# Antibody Fv design against a Flavobacteriaceae acetyltransferase

The target is an acetyltransferase from Flavobacteriaceae: MNLNKRQQYLDLGNQLPNKHLHLDFDNHCYWRIALDNTLFARWKDVVPAPAYRNITEDQLDYVIHLLKSYLKDEQLLMEHNRISLAYREKKSL

The starting Fv, numbered sequentially along each chain, is: VH: QVQLVQSGAEVKKPGASVKVSCKASGYTFTDHSMHWVRQAPGQGLEWVGWIKRNKGIPFYAQKFRGRVTMTRDTSISTAYMELSRLRSDDTAVYYCARTLKHDIPFVLAYWGRGTLVTVSS VL: QAVLTQPPSVSGAPGQRVTISCTGSSSINFRSYFVHWYQQLPGTAPKLLIYGDSSRPSGVPDRFSGSKSGTSASLAITGLQAEDEADYYCQSYDSSSYAAVFGGGTQLTVL

Modelled complex:
Amino acid sequence: MNLNKRQQYLDLGNQLPNKHLHLDFDNHCYWRIALDNTLFARWKDVVPAPAYRNITEDQLDYVIHLLKSYLKDEQLLMEHNRISLAYREKKSL
Amino acid sequence: QVQLVQSGAEVKKPGASVKVSCKASGYTFTDHSMHWVRQAPGQGLEWVGWIKRNKGIPFYAQKFRGRVTMTRDTSISTAYMELSRLRSDDTAVYYCARTLKHDIPFVLAYWGRGTLVTVSS
Amino acid sequence: QAVLTQPPSVSGAPGQRVTISCTGSSSINFRSYFVHWYQQLPGTAPKLLIYGDSSRPSGVPDRFSGSKSGTSASLAITGLQAEDEADYYCQSYDSSSYAAVFGGGTQLTVL
């Protein structure tokens, strides 16, 4: 794992709550949303925690890409949150 | 179970202020945001604003900005909405409502019974 | 201004199926944002009926269902009962004003 990419991942998740003050999302919400939309599943069903150590380099690049996109694109963020929650609703059974 | 107990009805004159309280029980108060919604007689529901679970930061609908203040006292699990410079068209039932979950925006799962505020000269 | 449009009234006989539509104006983005539904019985507070477009909270009978397609959402009530006589509100989010927005409400009469 590239230590610079790990730091970007952590910094982006911690920055995002301050960019969306009208939402009640914490940093873990943003990581969940990006990871689930990268892995096309509830991420904990695919990789062990912590996710950033246990995904591929290409997957981490895409997660970082998504987190960067959420800084400026609330509609994408909300669409991806809906998708992430749908993965988890199926698991509540 | 989750309960939201609101303060009693108020009668106010135009230009006055009103402060409505909402005492929560049956859950960890700081885990959920609180919304305020009003309903004028014979009318629909109108969102006034909310106070977020994290640090108690409020956000108000633009129509009410400058006249409404939302606060909370976490030591007594109580949220407050204060509306100032009252007008006759502020006559409404004011509801507090708790969110379902913080990551599903704006789902109002539990409601108080409402507080009637009547503004008349 | 963000608007959610509902029919002012609908009616049905006991046992029938009724639907209540909810159509969003251009600033309402049903692709990105959920629609929620509330029931308000006469003289009472609203009650959450459907959330996240189609999910039922515990205690809501399965004869209530929600759906969403394009710019429209729908609440369906099957096996209509007298106690279903109420006002029904859809609710979503206006991204331009960062605010919750309610539909104008639909009065359901059970004949």
């Amino acid at each position: 794992m590239n230590l610079n990419k790990r730091q970007q991942y952590l910094d982006l998740g911690n920055q995002l709550p301050n960019k969306h003050l009208h939402l009640d999302f914490d940093n873990h919400c943003y990581w969940r949303i990006a990871l689930d939309n990268t892995l096309f599943a509830r991420w904990k069903d695919v990789v062990p925690a912590p996710a950033y150590r246990n995904i591929t380099e290409d997957q981490l690049d895409y997660v970082i890409h998504l987190l960067k996109s959420y800084l400026k694109d609330e509609q994408l963020l909300m669409e991806h949150n809906r998708i992430s929650l749908a993965y988890r609703e199926k698991k509540s059974l | 179970q989750v309960q939201l107990v609101q303060s009693g009805a108020e009668v106010k004159k135009p230009g006055a202020s009103v402060k409505v309280s909402c005492k929560a029980s049956g859950y960890t108060f700081t885990d959920h945001s609180m919304h305020w919604v009003r309903q004028a007689p014979g009318q629909g529901l109108e969102w006034v604003g909310w106070i977020k679970r994290n640090k108690g930061i409020p956000f108000y609908a633009q129509k009410f900005r400058g006249r409404v203040t939302m606060t909370r006292d976490t030591s007594i699990s109580t949220a407050y909405m204060e509306l100032s410079r009252l007008r006759s068209d502020d006559t409404a039932v004011y509801y507090c409502a708790r969110t379902l979950k913080h990551d599903i925006p704006f789902v109002l799962a539990y409601w108080g019974r409402g507080t009637l505020v009547t503004v008349s000269s | 201004q963000a608007v959610l449009t509902q029919p002012p009234s609908v009616s049905g006989a006991p046992g029938q199926r009724v639907t209540i539509s909810c159509t969003g104006s251009s600033s309402i983005n049903f692709r990105s944002y959920f629609v929620h539904w509330y029931q308000q019985l006469p003289g009472t507070a609203p009650k959450l009926l459907i959330y996240g477009d189609s999910s039922r909270p515990s205690g809501v009978p399965d004869r209530f269902s929600g759906s969403k397609s394009g710019t429209s959402a729908s609440l369906a009530i099957t096996g209509l009962q007298a106690e279903d006589e109420a006002d029904y509100y859809c609710q979503s989010y206006d991204s331009s004003s960062y605010a919750a927005v309610f539909g104008g409400g639909t009065q359901l009469t059970v004949l």

Every structure and every effect on binding described here comes from computation rather than experiment.

## Contacts with target H22, D24 and the E74–L85 region

Round 1 introduces heavy-chain F59->K / light-chain Y33->R. The predicted effect on binding, judged against the starting baseline, is a reduction. The phenylalanine has no steady contact, but the tyrosine hydrogen-bonds to target E74 and rests against M78. Losing these contacts may be the cost, although the variant cannot be placed reliably.

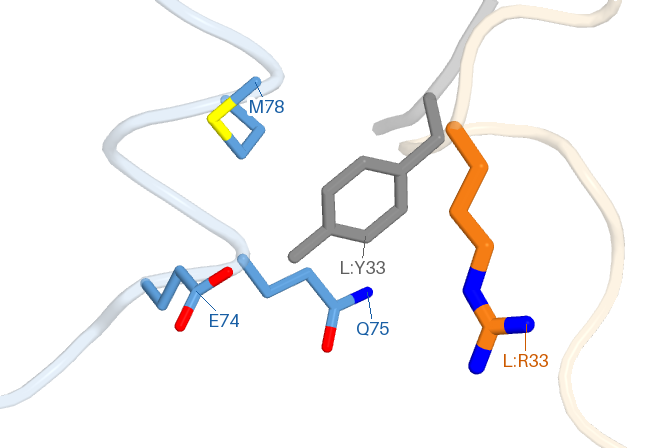
Light-chain Y33->R beside target E74, Q75 and M78, with the old side chain gray, the new one orange and target residues blue. Dashes in these pictures mark polar contacts in a single prediction; a bond that most other predictions lack is treated as absent in the text.

The heavy-chain F59->M / light-chain S95->V variant of round 2 is modelled as neither stronger nor weaker than the baseline, which stands. Methionine gains packing against target H22, while valine gives up the serine's marginal touch on target Q75.

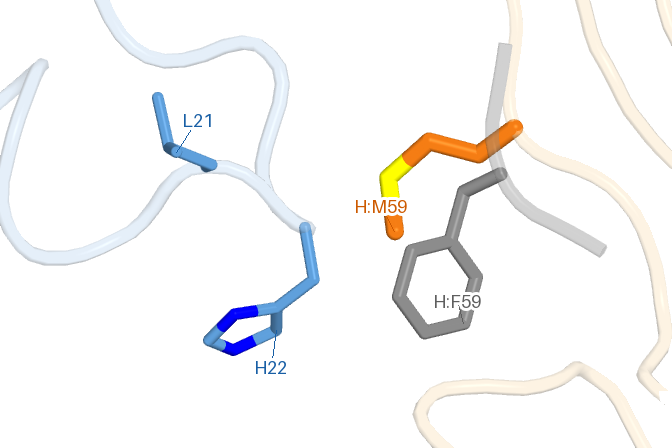
Heavy-chain F59->M with target L21 and H22.

Round 3 combines heavy-chain I104->M / light-chain R31->K / light-chain Y98->M, and the computed consequence for complex formation is a large loss. In the baseline, the isoleucine covers target L85, the tyrosine meets target H22, and the arginine forms a salt bridge with target E79. Lysine keeps the charge, but without a dependable pose the damage cannot be traced.

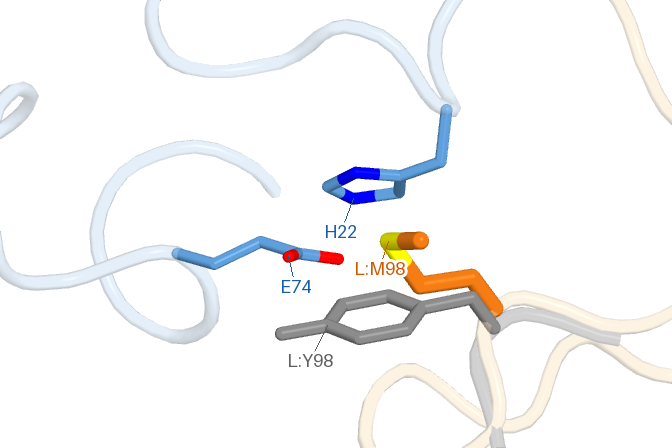
Light-chain Y98->M, overlaid on the earlier design's pose, with target H22 and E74.

Under heavy-chain S33->K / light-chain R31->F / light-chain Y98->H in round 4, predicted affinity moves downward. The new geometry is uncertain, but phenylalanine cannot keep the salt bridge to target E79, and lysine may be too long to replace the serine's hydrogen bond to target D24.

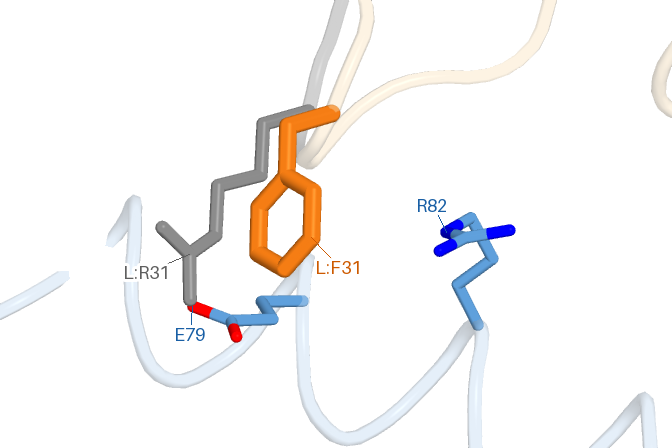
Light-chain R31->F with target E79 and R82.

In round 5, heavy-chain S33->R / H102->F is predicted to harm binding. Both original residues meet target D24, serine by a hydrogen bond and histidine by packing. Arginine complements the aspartate's charge but may crowd it, a conjecture since no trustworthy pose emerges.

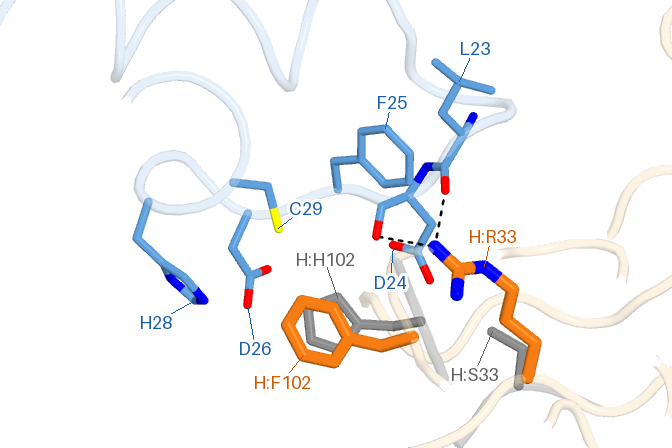
Heavy-chain S33->R / H102->F with target L23, D24, F25, D26, H28 and C29.

## The target's D24 loop, R32 and Q75

The modelled effect of heavy-chain N54->M / light-chain Y33->D / light-chain D53->L in round 6 is neutral, and none is retained. Where asparagine only grazes target D24, methionine lies along D24, F25 and D26 and adds a backbone hydrogen bond. The new aspartate trades the tyrosine's contacts with target E74 and M78 for a salt bridge to R82, while leucine makes no steady contact. Hydrogen bonds from heavy-chain S33 and light-chain N29 and R31 disappear, so gains and losses plausibly cancel.

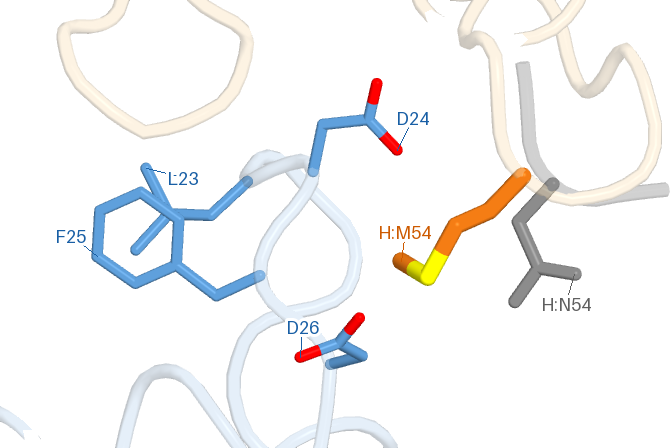
Heavy-chain N54->M with target L23, D24, F25 and D26.

Round 7 builds heavy-chain D103->Y / light-chain S32->G / light-chain F34->Y from the baseline, giving a weaker predicted binder. The heavy-chain tyrosine reaches target L85 but forfeits the aspartate's salt bridge to R32 and packing against F25. Glycine loses the hydrogen bond to the target Q75 backbone, and the light-chain tyrosine keeps target R82 but leaves L85. The missing charge pair is one likely contributor.

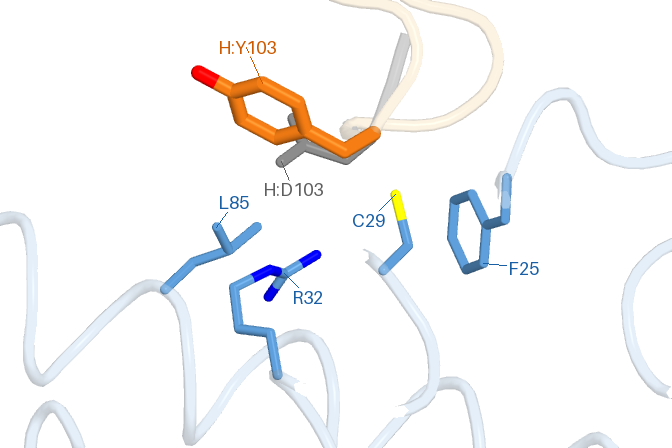
Heavy-chain D103->Y with target F25, C29, R32 and L85.

Light-chain N29->Y / S32->K / Y93->S, in round 8, brings a large computed loss in binding. The original asparagine and serine both hydrogen-bond to target Q75, while the original tyrosine brushes target H22 and E74. Larger residues may not fit around Q75, though the variant's placement is too uncertain to show this.

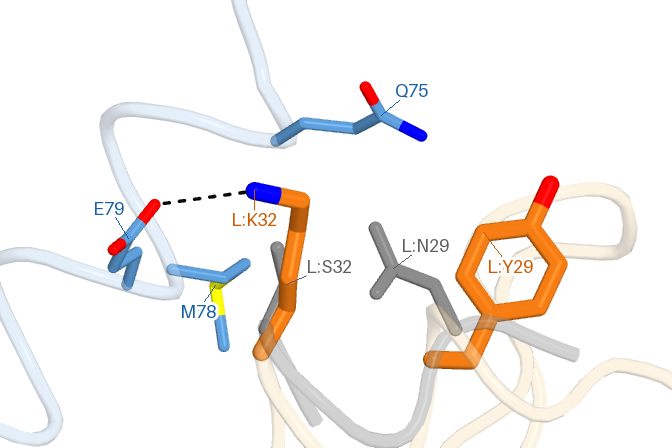
Light-chain N29->Y / S32->K with target Q75, M78 and E79.

## The target's helical surface from Q75 to E89

Under heavy-chain H32->Y / K55->R / I104->Y in round 9, predicted affinity rises, and all three mutations enter the baseline. Heavy-chain Y104 preserves the packing against target L85 and extends to E89, where it also forms a hydrogen bond. Heavy-chain Y32 has no steady contact and R55 only skims target N18. A ring tipped with a hydroxyl suits a leucine lying beside a glutamate, making Y104 the likeliest contributor, although it is not tested alone.

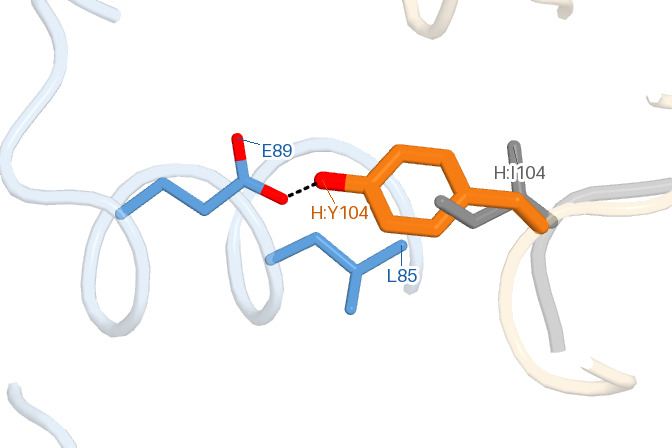
Heavy-chain I104->Y with target L85 and E89.

In round 10, light-chain F34->Y / Y51->R / S54->Q is very harmful to modelled binding. The new tyrosine hydrogen-bonds to the target R82 backbone and arginine pairs with target E89, but glutamine loses the serine's bond to target K91. Heavy-chain R53 and H102 also lose contacts with target D24, and heavy-chain P105 with target M78. The local gains may come at the price of the overall fit.

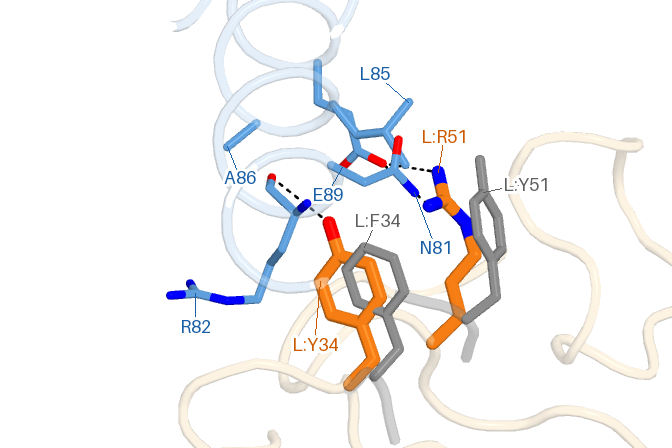
Light-chain F34->Y / Y51->R with target N81, R82, L85, A86 and E89.

The predicted effect of light-chain S32->A / A100->V in round 11 is favorable, and both are carried forward. Alanine stays against target Q75 but loses the serine's hydrogen bond and its packing with M78 and E79. Valine, like its predecessor, has no steady contact. These changes do not explain the gain, which may reflect new packing elsewhere: heavy-chain F59 on target L21, heavy-chain F106 on target L23, and light-chain N29 on target Q75.

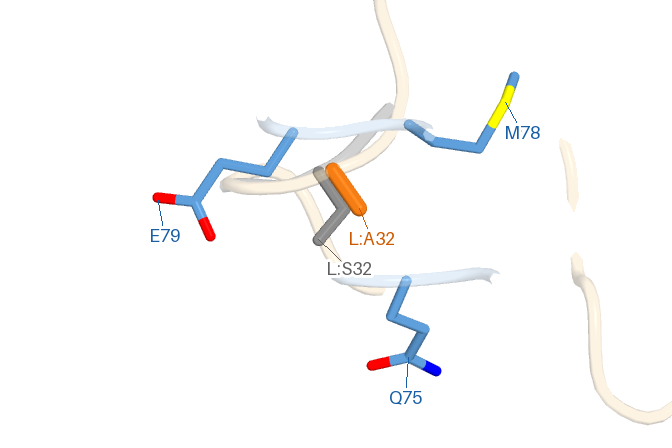
Light-chain S32->A with target Q75, M78 and E79.

## CDR-H3 and the light-chain loops

The heavy-chain S33->N / heavy-chain P105->I / light-chain R31->Y variant of round 12 is expected to bind far more weakly than the baseline. Asparagine still hydrogen-bonds to target D24, and isoleucine still covers target F25 and M78. Tyrosine, however, meets target E79 without a salt bridge, and heavy-chain R53 loses contacts with target D24. Removing proline may also loosen the loop.

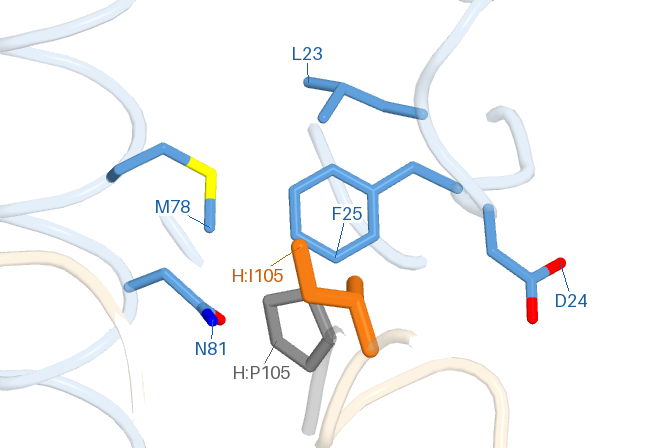
Heavy-chain P105->I with target L23, D24, F25, M78 and N81.

Round 13 introduces heavy-chain F106->H / light-chain F34->L / light-chain S55->N, with a computed gain in binding that makes it the baseline. Histidine exchanges packing against target L23 for a hydrogen bond to the H22 backbone, while heavy-chain P105 takes up target L23. Leucine keeps target R82 but releases L85, and asparagine preserves the bonds to target E89 and K91. A polar ring may suit the target loop's backbone, but the credit cannot be divided.

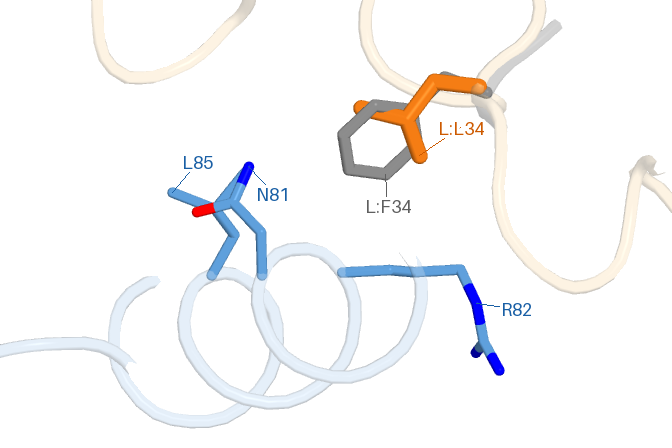
Light-chain F34->L with target N81, R82 and L85.

Under heavy-chain S33->K / F59->V / Y104->V in round 14, predicted affinity falls sharply. Lysine bonds to the target L23 backbone instead of D24. Heavy-chain V59 loses the packing against target L21 and H22, and heavy-chain V104 retains target L85 but cannot hydrogen-bond to E89. Both valines appear too short to do the work of the rings.

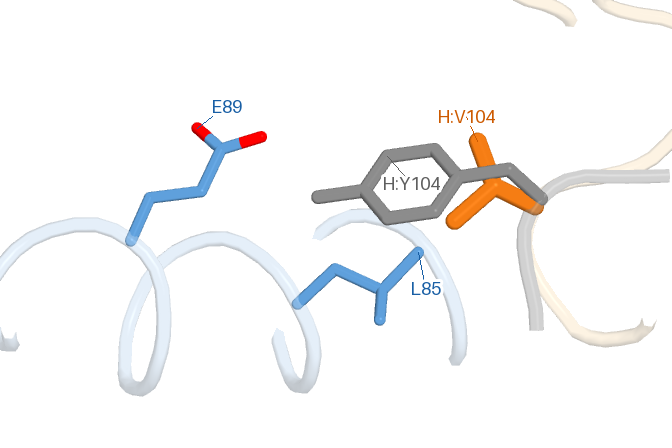
Heavy-chain Y104->V with target L85 and E89.

In round 15, heavy-chain T99->R / light-chain A32->Q / light-chain Y93->N severely harms modelled binding. Arginine turns a faint contact with target D24 into a salt bridge and a hydrogen bond, yet heavy-chain W50, K52 and F59 lose contacts with target L23 or L21. Glutamine gives up target Q75 and E79, and asparagine has no steady contact. The longer side chains may displace their neighbours.

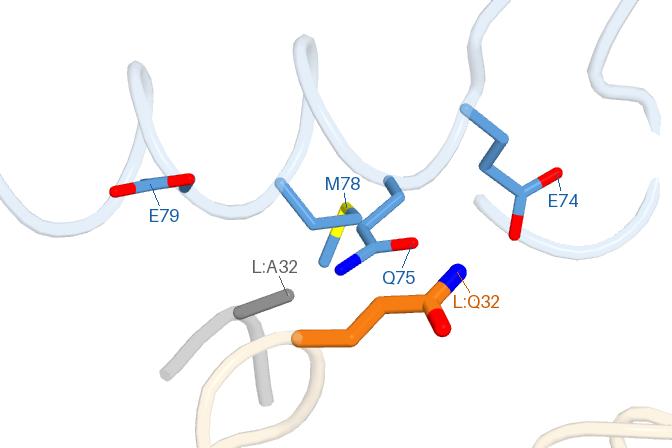
Light-chain A32->Q with target E74, Q75, M78 and E79.

The predicted effect of light-chain D53->L / Y93->H in round 16 is strongly detrimental. The aspartate only grazes target R82, and the tyrosine target H22 and E74. With no reliable pose for the variant, contacts do not explain the result. The same leucine appears in the neutral round 6, which tentatively implicates the loss of tyrosine.

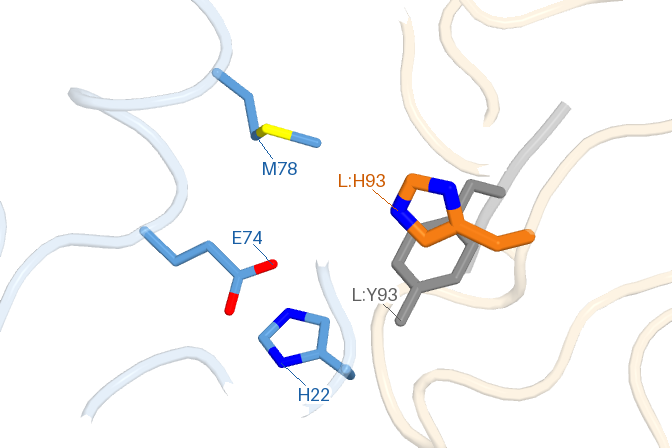
Light-chain Y93->H with target H22, E74 and M78.

## The interface as a whole

The best design carries the mutations of rounds 9, 11 and 13. Its interface is modelled with confidence, and it is predicted to bind far better than the start.

Its sequence is: VH: QVQLVQSGAEVKKPGASVKVSCKASGYTFTDYSMHWVRQAPGQGLEWVGWIKRNRGIPFYAQKFRGRVTMTRDTSISTAYMELSRLRSDDTAVYYCARTLKHDYPHVLAYWGRGTLVTVSS VL: QAVLTQPPSVSGAPGQRVTISCTGSSSINFRAYLVHWYQQLPGTAPKLLIYGDSNRPSGVPDRFSGSKSGTSASLAITGLQAEDEADYYCQSYDSSSYAVVFGGGTQLTVL

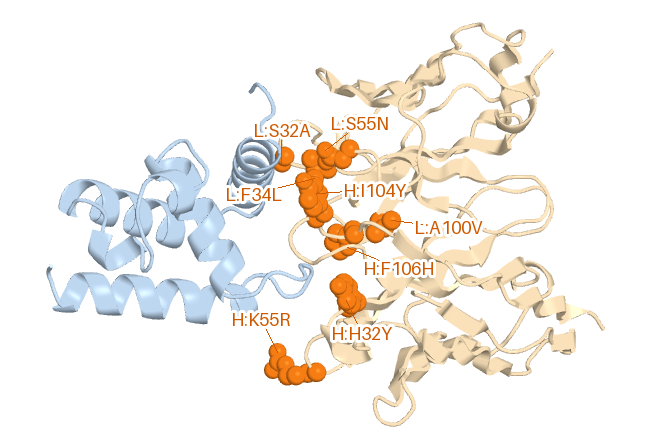
The final complex, with the target pale blue, the binder pale orange and side chains that differ from the start as orange spheres.

At the target's L21–F25 loop, the predictions favor aromatic packing from heavy-chain W50 and F59 and light-chain Y98, with heavy-chain K52 and H106 bonding to the target backbone. Target D24 is served by the small heavy-chain S33, basic R53 and the H102 ring. In CDR-H3, they favor acidic D103 opposite target R32, Y104 spanning target L85 and E89, and P105 against target L23, F25 and M78.

Along the target helix, the favored light chain offers basic R31 to target E79, polar N29 and compact A32 to target Q75, leucine at 34 to target R82, and small polar residues at 54 and 55 to target K91 and E89.

The predictions disfavor combinations that enlarge heavy-chain S33, put a long side chain at light-chain 32 or tyrosine at light-chain 34, or replace light-chain R31 or Y93, although none of these changes is tested alone. They also give no reason to add a salt bridge at the expense of existing contacts with the target loop.